Substitutions in a nanobody directed at an Asp23/Gls24 family protein

The nanobody covers a largely helical surface of its target, an Asp23/Gls24 family envelope stress response protein from Pseudonocardiaceae. The site comprises helices rich in alanine and glutamate, an adjoining loop and the acidic N-terminal segment, with arginines nearby.

Target sequence: MEPAEHVEPAERVEAALLAHPSVARLHGGFASYLPGRRVDGVRLTDRTAVSVVLRAGRPIPEVVEELRAAVREVAGPAPVDITVADLEDL

Starting nanobody sequence: QVQLVETGGGLVQPGGSLRLSCTASRYTFSLYAMNWVRQAPGKGLEWLSGIYPKGKNTYYVDSVKGRFTISRDNAKNTLYLQMNSLQPDDTAVYFCARRDAGYGSELRDYWGQGTQVTVSS

Modelled complex:
């Protein structure tokens, strides 16, 4: 398999979040544990919970709604809880 | 092994339009978000726009909102950027890019060689 494809649901969510330029990183307040790796800041139950550090510069509510839509696009219609754990200066 | 090839750049007058294409190969294009990034002379990289795997959701930085439109055709493995109302400040090398998730907030970026867009009278 080349390169690593988005085979696990938590990895698809991670990729969607990190593809947004306002996302500096995922925050490790919680995680998903997969065979051989950990995905910080993503928890999948009957809800999708994510925790991110955002870059300053855009209105947080607008970025959050873009991220919610991105997560639903890759992971389906489950409710999405987004925590903005911190902001980084540009 | 990921291969991205940008085309469609050129010289255009202010107010003009161009459409950039990016042909992707050697990976499953439809599984990944894709971005357009540009670098103006003497400047750093500017991440302009993104589109998610199914093409439903997009984002734009404020400087190009309303003028640029990102789209994708997953059947053709092609990413597009329609650029309207071009101004001299849009002069740059334009790259299509794939930003992958990494463990612990590490980012991995793939991009091509870029295509030059020059806006000049």
């Amino acid at each position: 398999m080349e390169p690593a494809e988005h085979v696990e649901p938590a990895e698809r969510v991670e990729a969607a979040l990190l593809a947004h330029p306002s996302v500096a990183r995922l925050h490790g307040g919680f995680a998903s544990y997969l065979p051989g790796r950990r995905v910080d800041g993503v928890r999948l139950t009957d809800r999708t919970a994510v925790s991110v550090v955002l870059r300053a510069g855009r209105p947080i509510p607008e970025v959050v709604e873009e991220l919610r839509a991105a997560v639903r696009e890759v992971a389906g219609p489950a409710p999405v809880d987004i925590t903005v754990a911190d902001l980084e200066d540009l | 092994q990921v291969q991205l090839v940008e085309t469609g750049g050129g010289l255009v007058q202010p107010g003009g339009s161009l459409r950039l294409s990016c042909t992707a190969s050697r990976y499953t294009f439809s599984l990944y978000a894709m971005n357009w990034v540009r670098q103006a002379p003497g400047k750093g990289l500017e991440w302009l726009s993104g589109i998610y795997p199914k093409g439903k959701n997009t984002y734009y930085v404020d400087s190009v909102k309303g003028r640029f439109t990102i789209s994708r055709d997953n059947a053709k493995n092609t990413l597009y950027l329609q650029m309207n109302s071009l101004q001299p400040d849009d002069t740059a090398v334009y790259f299509c890019a794939r930003r992958d998730a990494g463990y612990g907030s590490e980012l991995r970026d793939y991009w091509g060689q870029g295509t030059q867009v020059t806006v000049s009278s």

All structures and effects on binding described here are computed predictions, and none has been measured in a laboratory. Residues are numbered sequentially along each chain, without an antibody numbering scheme. Each mutant is made from, and compared with, the incumbent, meaning the best design up to that point.

1. L107I, in CDR3, is predicted to be helpful, and this mutant becomes the incumbent. Both leucine and isoleucine rest against target Leu18, so the contact remains hydrophobic and keeps its partner. Isoleucine branches closer to the backbone and may fit this spot better, although the contacts alone do not explain the gain.

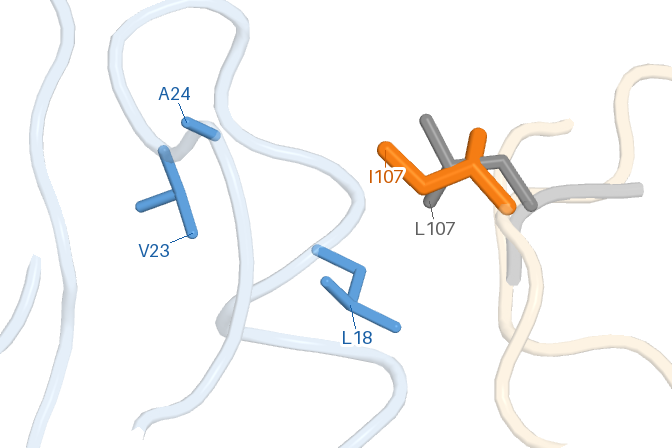
The L107I site, with the old side chain in gray, the new one in orange, and target Leu18, Val23 and Ala24 in blue. Throughout, dashed lines are the polar contacts of just the one model drawn; the text goes by what most predictions agree on, which may be fewer bonds.

2. N57V, in CDR2, outperforms the incumbent in silico and is carried forward. Asn57 lies against target Ala69 and hydrogen-bonds to its backbone and to target Glu73. Valine gives up these side-chain bonds, keeps the bond from its own backbone to Glu73, and packs across target Ala69, Ala70 and Glu73. A compact nonpolar group plausibly suits this alanine-rich helix face. Elsewhere, binder Lys54 gains a hydrogen bond to the Glu73 backbone and binder Tyr59 meets target Glu66, while binder Asn35 and Gly55 lose their bonds to target Ala19 and Glu73, respectively.

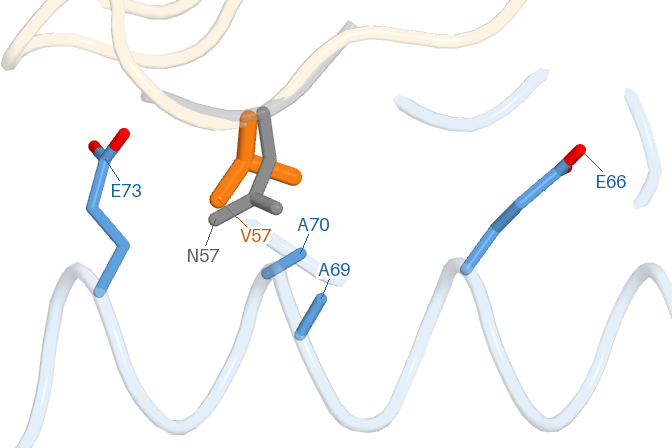
The N57V site with target Glu66, Ala69, Ala70 and Glu73.

3. S105W, in CDR3, is predicted to be severely damaging and is not kept. Ser105 hydrogen-bonds to target Glu14, whereas tryptophan lies against target Arg38 and Asp40. Placing a bulky ring beside these charged residues appears to be a poor exchange for a short polar link to a carboxylate.

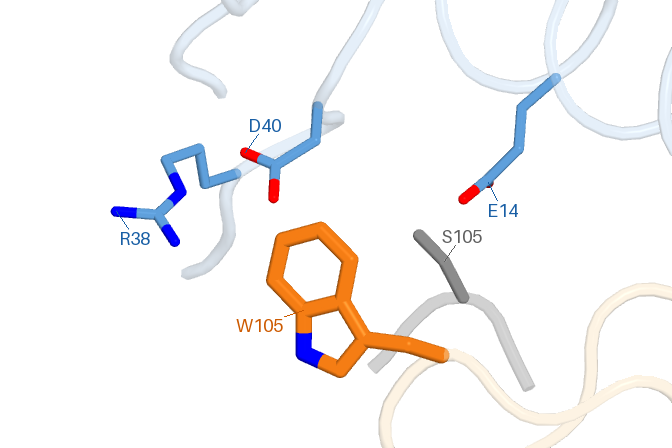
The S105W site with target Glu14, Arg38 and Asp40.

4. Y59F, in CDR2, is predicted to be harmless but offers no advantage, so the incumbent stands. Either ring contacts target His20, Pro21 and Glu66. The hydrogen bond that Tyr59 makes to the target Ala19 backbone in the starting design is already absent in the incumbent, which suggests that the ring does the useful work here.

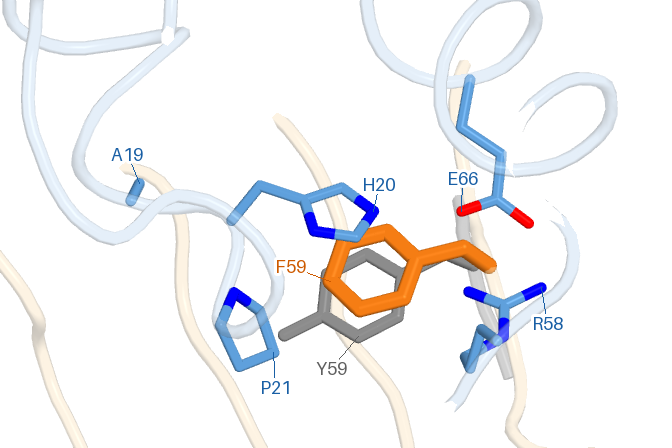
The Y59F site with target Ala19, His20, Pro21, Arg58 and Glu66.

5. K54D, in CDR2, gives a large predicted loss and is discarded. Lys54 packs against target Glu73 and shares backbone-mediated hydrogen bonds with it, but aspartate finds no lasting partner. The nanobody settles into a different position, in which its Tyr52 and Lys56 lose hydrogen bonds to target Ala16 and Glu73, and its Pro53 leaves target Val74. New contacts from binder Ala33 and Asn35 to target Ala19, and from binder Trp47 to target Arg55, do not compensate. Repulsion between the aspartate and Glu73 is a likely cause.

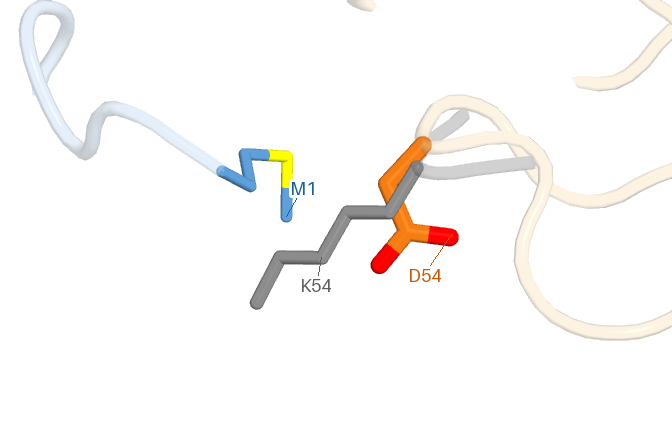
The K54D site, with the old binder overlaid on the new pose and target Met1 drawn.

6. K56R, in CDR2, is predicted to be tolerated, leaving the incumbent in place. Both residues bond to target Glu73 through their backbone. Exchanging one long, positive side chain for another would be expected to matter little to such a contact.

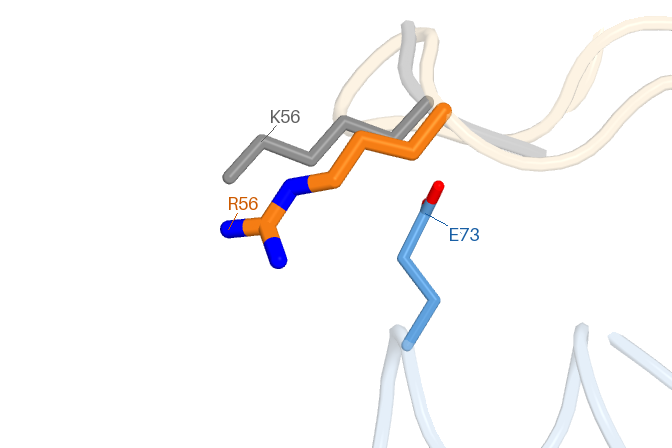
The K56R site with target Glu73.

7. G55K, in CDR2, performs on a par with the incumbent in silico and is not adopted. Glycine and lysine each only graze target Glu73. Elsewhere, binder Arg26 and Tyr27 engage target Glu2, and binder Lys65 forms a salt bridge with target Glu62. In exchange, binder Pro53 leaves target Val74, and the backbones of binder Lys56 and Val57 lose their bonds to Glu73. These changes may roughly cancel.

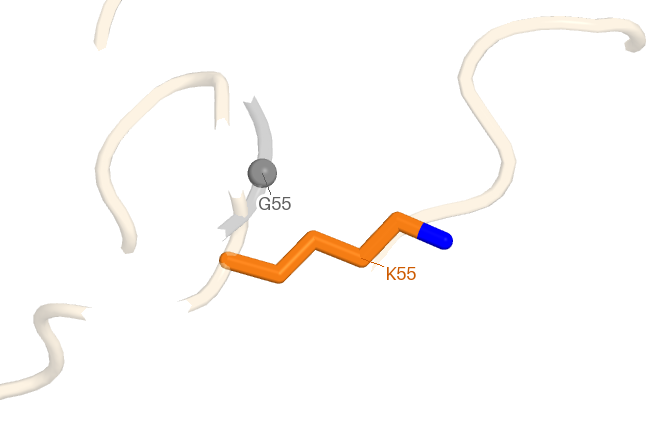
The G55K site, with no target residue near enough to be drawn.

8. L31Y, in CDR1, brings neither a predicted gain nor a loss, and leucine stays. Although Leu31 touches the target's N-terminal segment in the starting design, it has no consistent contact in the incumbent. Tyrosine reaches target Glu5, but laying a ring against this charged loop residue seems to add little.

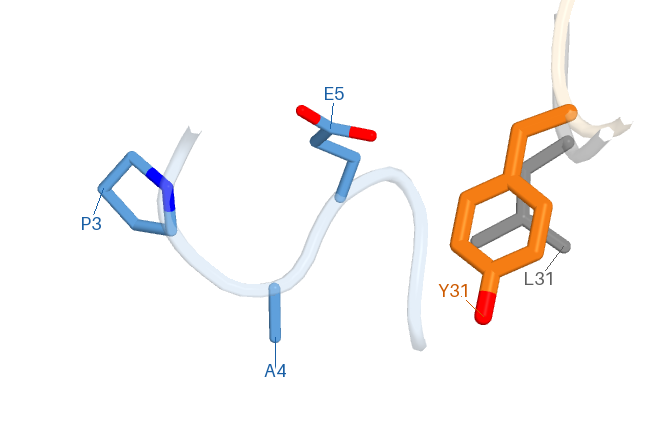
The L31Y site with target Pro3, Ala4 and Glu5.

9. R99F, in CDR3, is predicted to be very harmful and is rejected. Arg99 packs against target Leu18 and Ala19, despite lying near the like charge of target Arg55. With phenylalanine, the nanobody cannot be placed reliably on the target, so there are no new contacts to interpret. Arginine's flexible chain may offer a fit that a rigid ring cannot, outweighing any relief of charge repulsion.

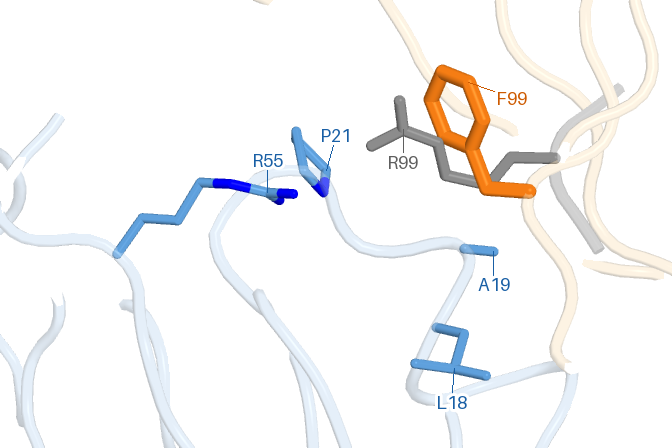
The R99F site with target Leu18, Ala19, Pro21 and Arg55.

10. Y52F, in CDR2, underperforms by a wide margin in silico, and tyrosine is retained. Tyr52 sits against target Ala16 and Ala70 and hydrogen-bonds to the Ala16 backbone. The mutant yields no trustworthy arrangement of the complex. Because only the hydroxyl is removed, its hydrogen bond probably helps to anchor the loop, in contrast to the dispensable hydroxyl of binder Tyr59.

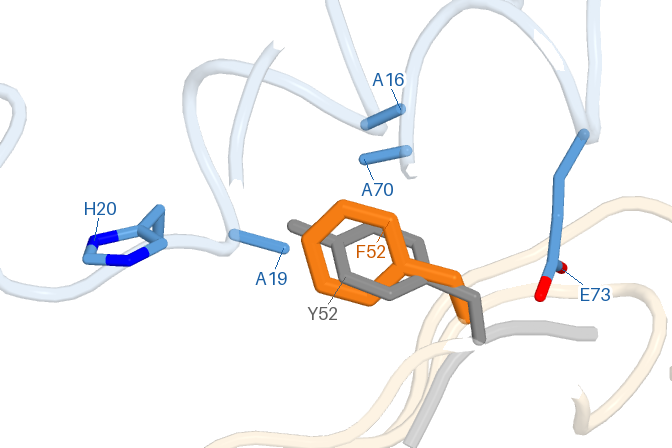
The Y52F site with target Ala16, Ala19, His20, Ala70 and Glu73.

11. S105R, in CDR3, is predicted to be harmful and is not carried forward. The serine's hydrogen bond to target Glu14 disappears, and arginine makes no stable contact, even though its charge complements glutamate. Together with the tryptophan mutant, this suggests that the position needs a short hydrogen-bond donor.

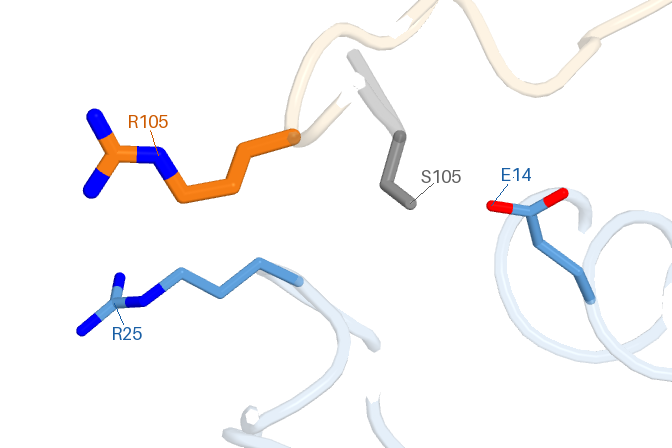
The S105R site with target Glu14 and Arg25.

12. V57F, in CDR2, produces a large predicted loss, so valine remains. The backbone bond to target Glu73 and the packing against target Ala69 and Ala70 survive, but the side chain trades Glu73 for target Glu66. Binder Tyr59 loses its own contact with Glu66, and binder Asp62 moves away from the like charge of target Glu62. The ring is probably too large for the space that valine occupies against the helix.

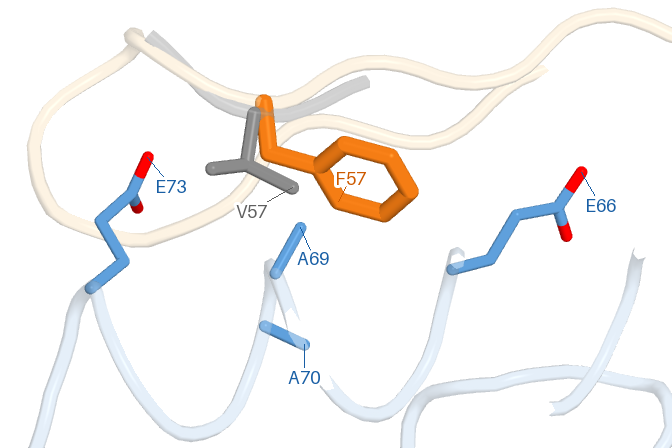
The V57F site with target Glu66, Ala69, Ala70 and Glu73.

13. L31I, in CDR1, is predicted to be harmless, with no gain to displace the incumbent. Isoleucine leans on target Glu5, whereas leucine has no persistent partner. As with tyrosine, added packing against this glutamate appears to be worth little.

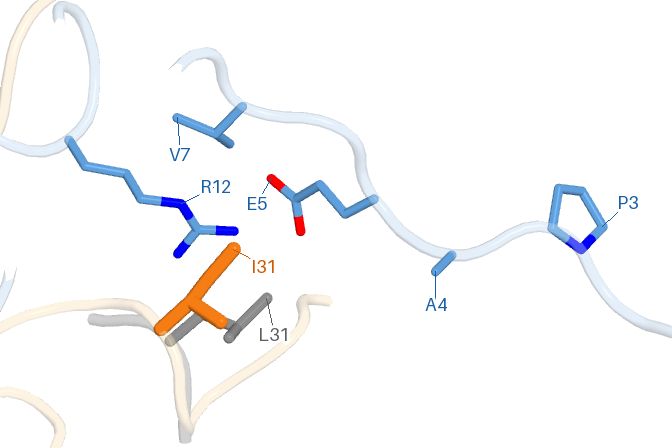
The L31I site with target Pro3, Ala4, Glu5, Val7 and Arg12.

14. L31T, in CDR1, is predicted to be advantageous, and the mutant becomes the incumbent. Leucine lacks a stable contact, and threonine itself only brushes target Glu5 and His6. However, binder Asp100 gains a hydrogen bond to His6, and binder Lys65 gains a salt bridge to target Glu62. The benefit may therefore be indirect, with a small polar residue letting the target's N-terminal segment settle against CDR3. The salt bridge also appears with G55K, without a net gain, so its contribution is uncertain.

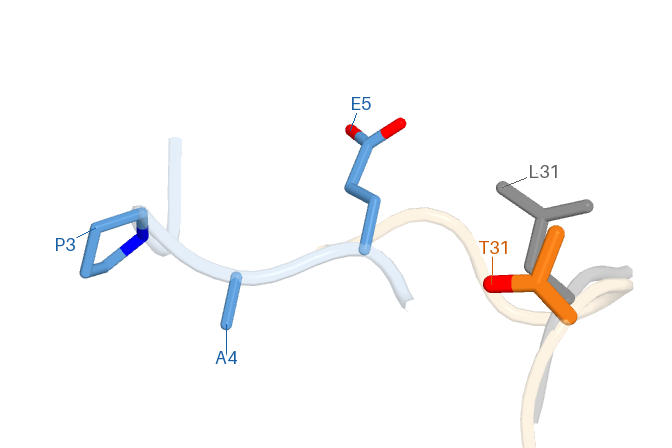
The L31T site with target Pro3, Ala4 and Glu5.

15. V57F, now alongside binder Thr31, is again predicted to be severely damaging and is discarded. Phenylalanine once more covers target Glu66, Ala69 and Ala70, keeping the backbone bond to target Glu73 but losing valine's packing there. This time binder Tyr52 and Gly55 gain contacts with Glu73. A similar loss with different surrounding changes points to the bulky ring itself as the likely cause.

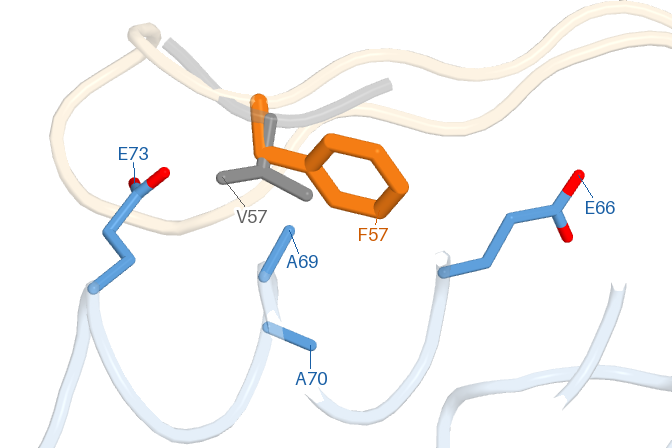
The V57F site with target Glu66, Ala69, Ala70 and Glu73.

16. I107L, which restores the starting residue in CDR3, underperforms heavily in silico, and isoleucine is kept. Both isomers still contact target Leu18. Binder Asp100 loses its hydrogen bond to target His6, while binder Tyr32 gains one to target Glu5. The result agrees with the first mutant in favoring isoleucine's shape, and the lost His6 bond may explain why the difference is larger here.

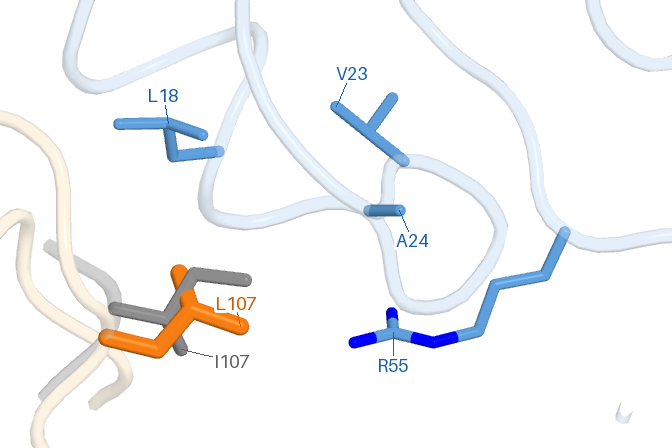
The I107L site with target Leu18, Val23, Ala24 and Arg55.

17. R26Q, in CDR1, is predicted to be tolerated, and the incumbent is unchanged. Arginine makes only glancing contact with target Met1 and Glu2, while glutamine forms a backbone-to-backbone hydrogen bond with Glu2. A bond so near the chain end, which is probably mobile, seems to contribute little.

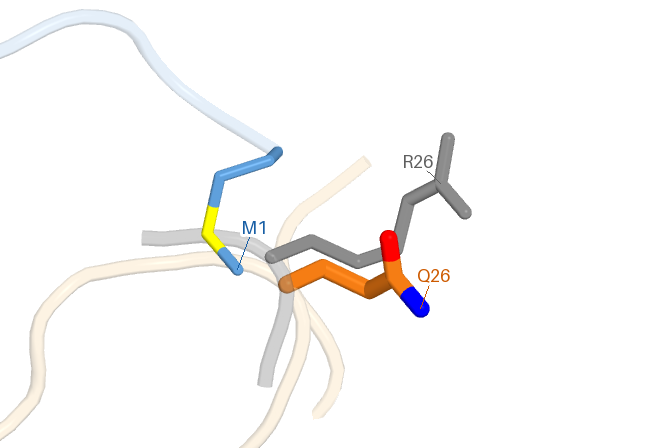
The R26Q site with target Met1.

The best design overall carries L31T, N57V and L107I. It far outperforms the starting nanobody in silico, and its interface is predicted with confidence.

Final nanobody sequence: QVQLVETGGGLVQPGGSLRLSCTASRYTFSTYAMNWVRQAPGKGLEWLSGIYPKGKVTYYVDSVKGRFTISRDNAKNTLYLQMNSLQPDDTAVYFCARRDAGYGSEIRDYWGQGTQVTVSS

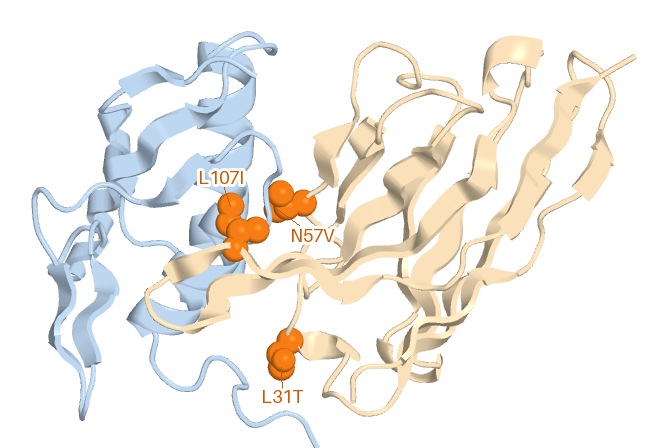
The whole final complex, with the target in pale blue, the binder in pale orange and the side chains that differ from the start as orange spheres.

The predictions favor a binder whose CDR2 fits closely against the target's alanine-rich helices. This calls for Tyr52, with its hydroxyl bonded to the target Ala16 backbone, Lys54 alongside target Glu73, and a compact hydrophobic Val57 over target Ala69 and Ala70. Binder position 59 accepts tyrosine or phenylalanine against target His20, Pro21 and Glu66.

In CDR3, the predictions favor the long, flexible Arg99 across target Leu18 and Ala19, the small donor Ser105 at target Glu14, and isoleucine over leucine at position 107, against Leu18. In CDR1, a small polar threonine at position 31 does better than the larger, more hydrophobic residues tried. The substitutions at binder positions 26, 55 and 56 make little computed difference.

The changes to avoid, on these predictions, are a negative charge at binder position 54, removal of the hydroxyl at 52, a bulky ring at 57 or 99, and a large side chain at 105.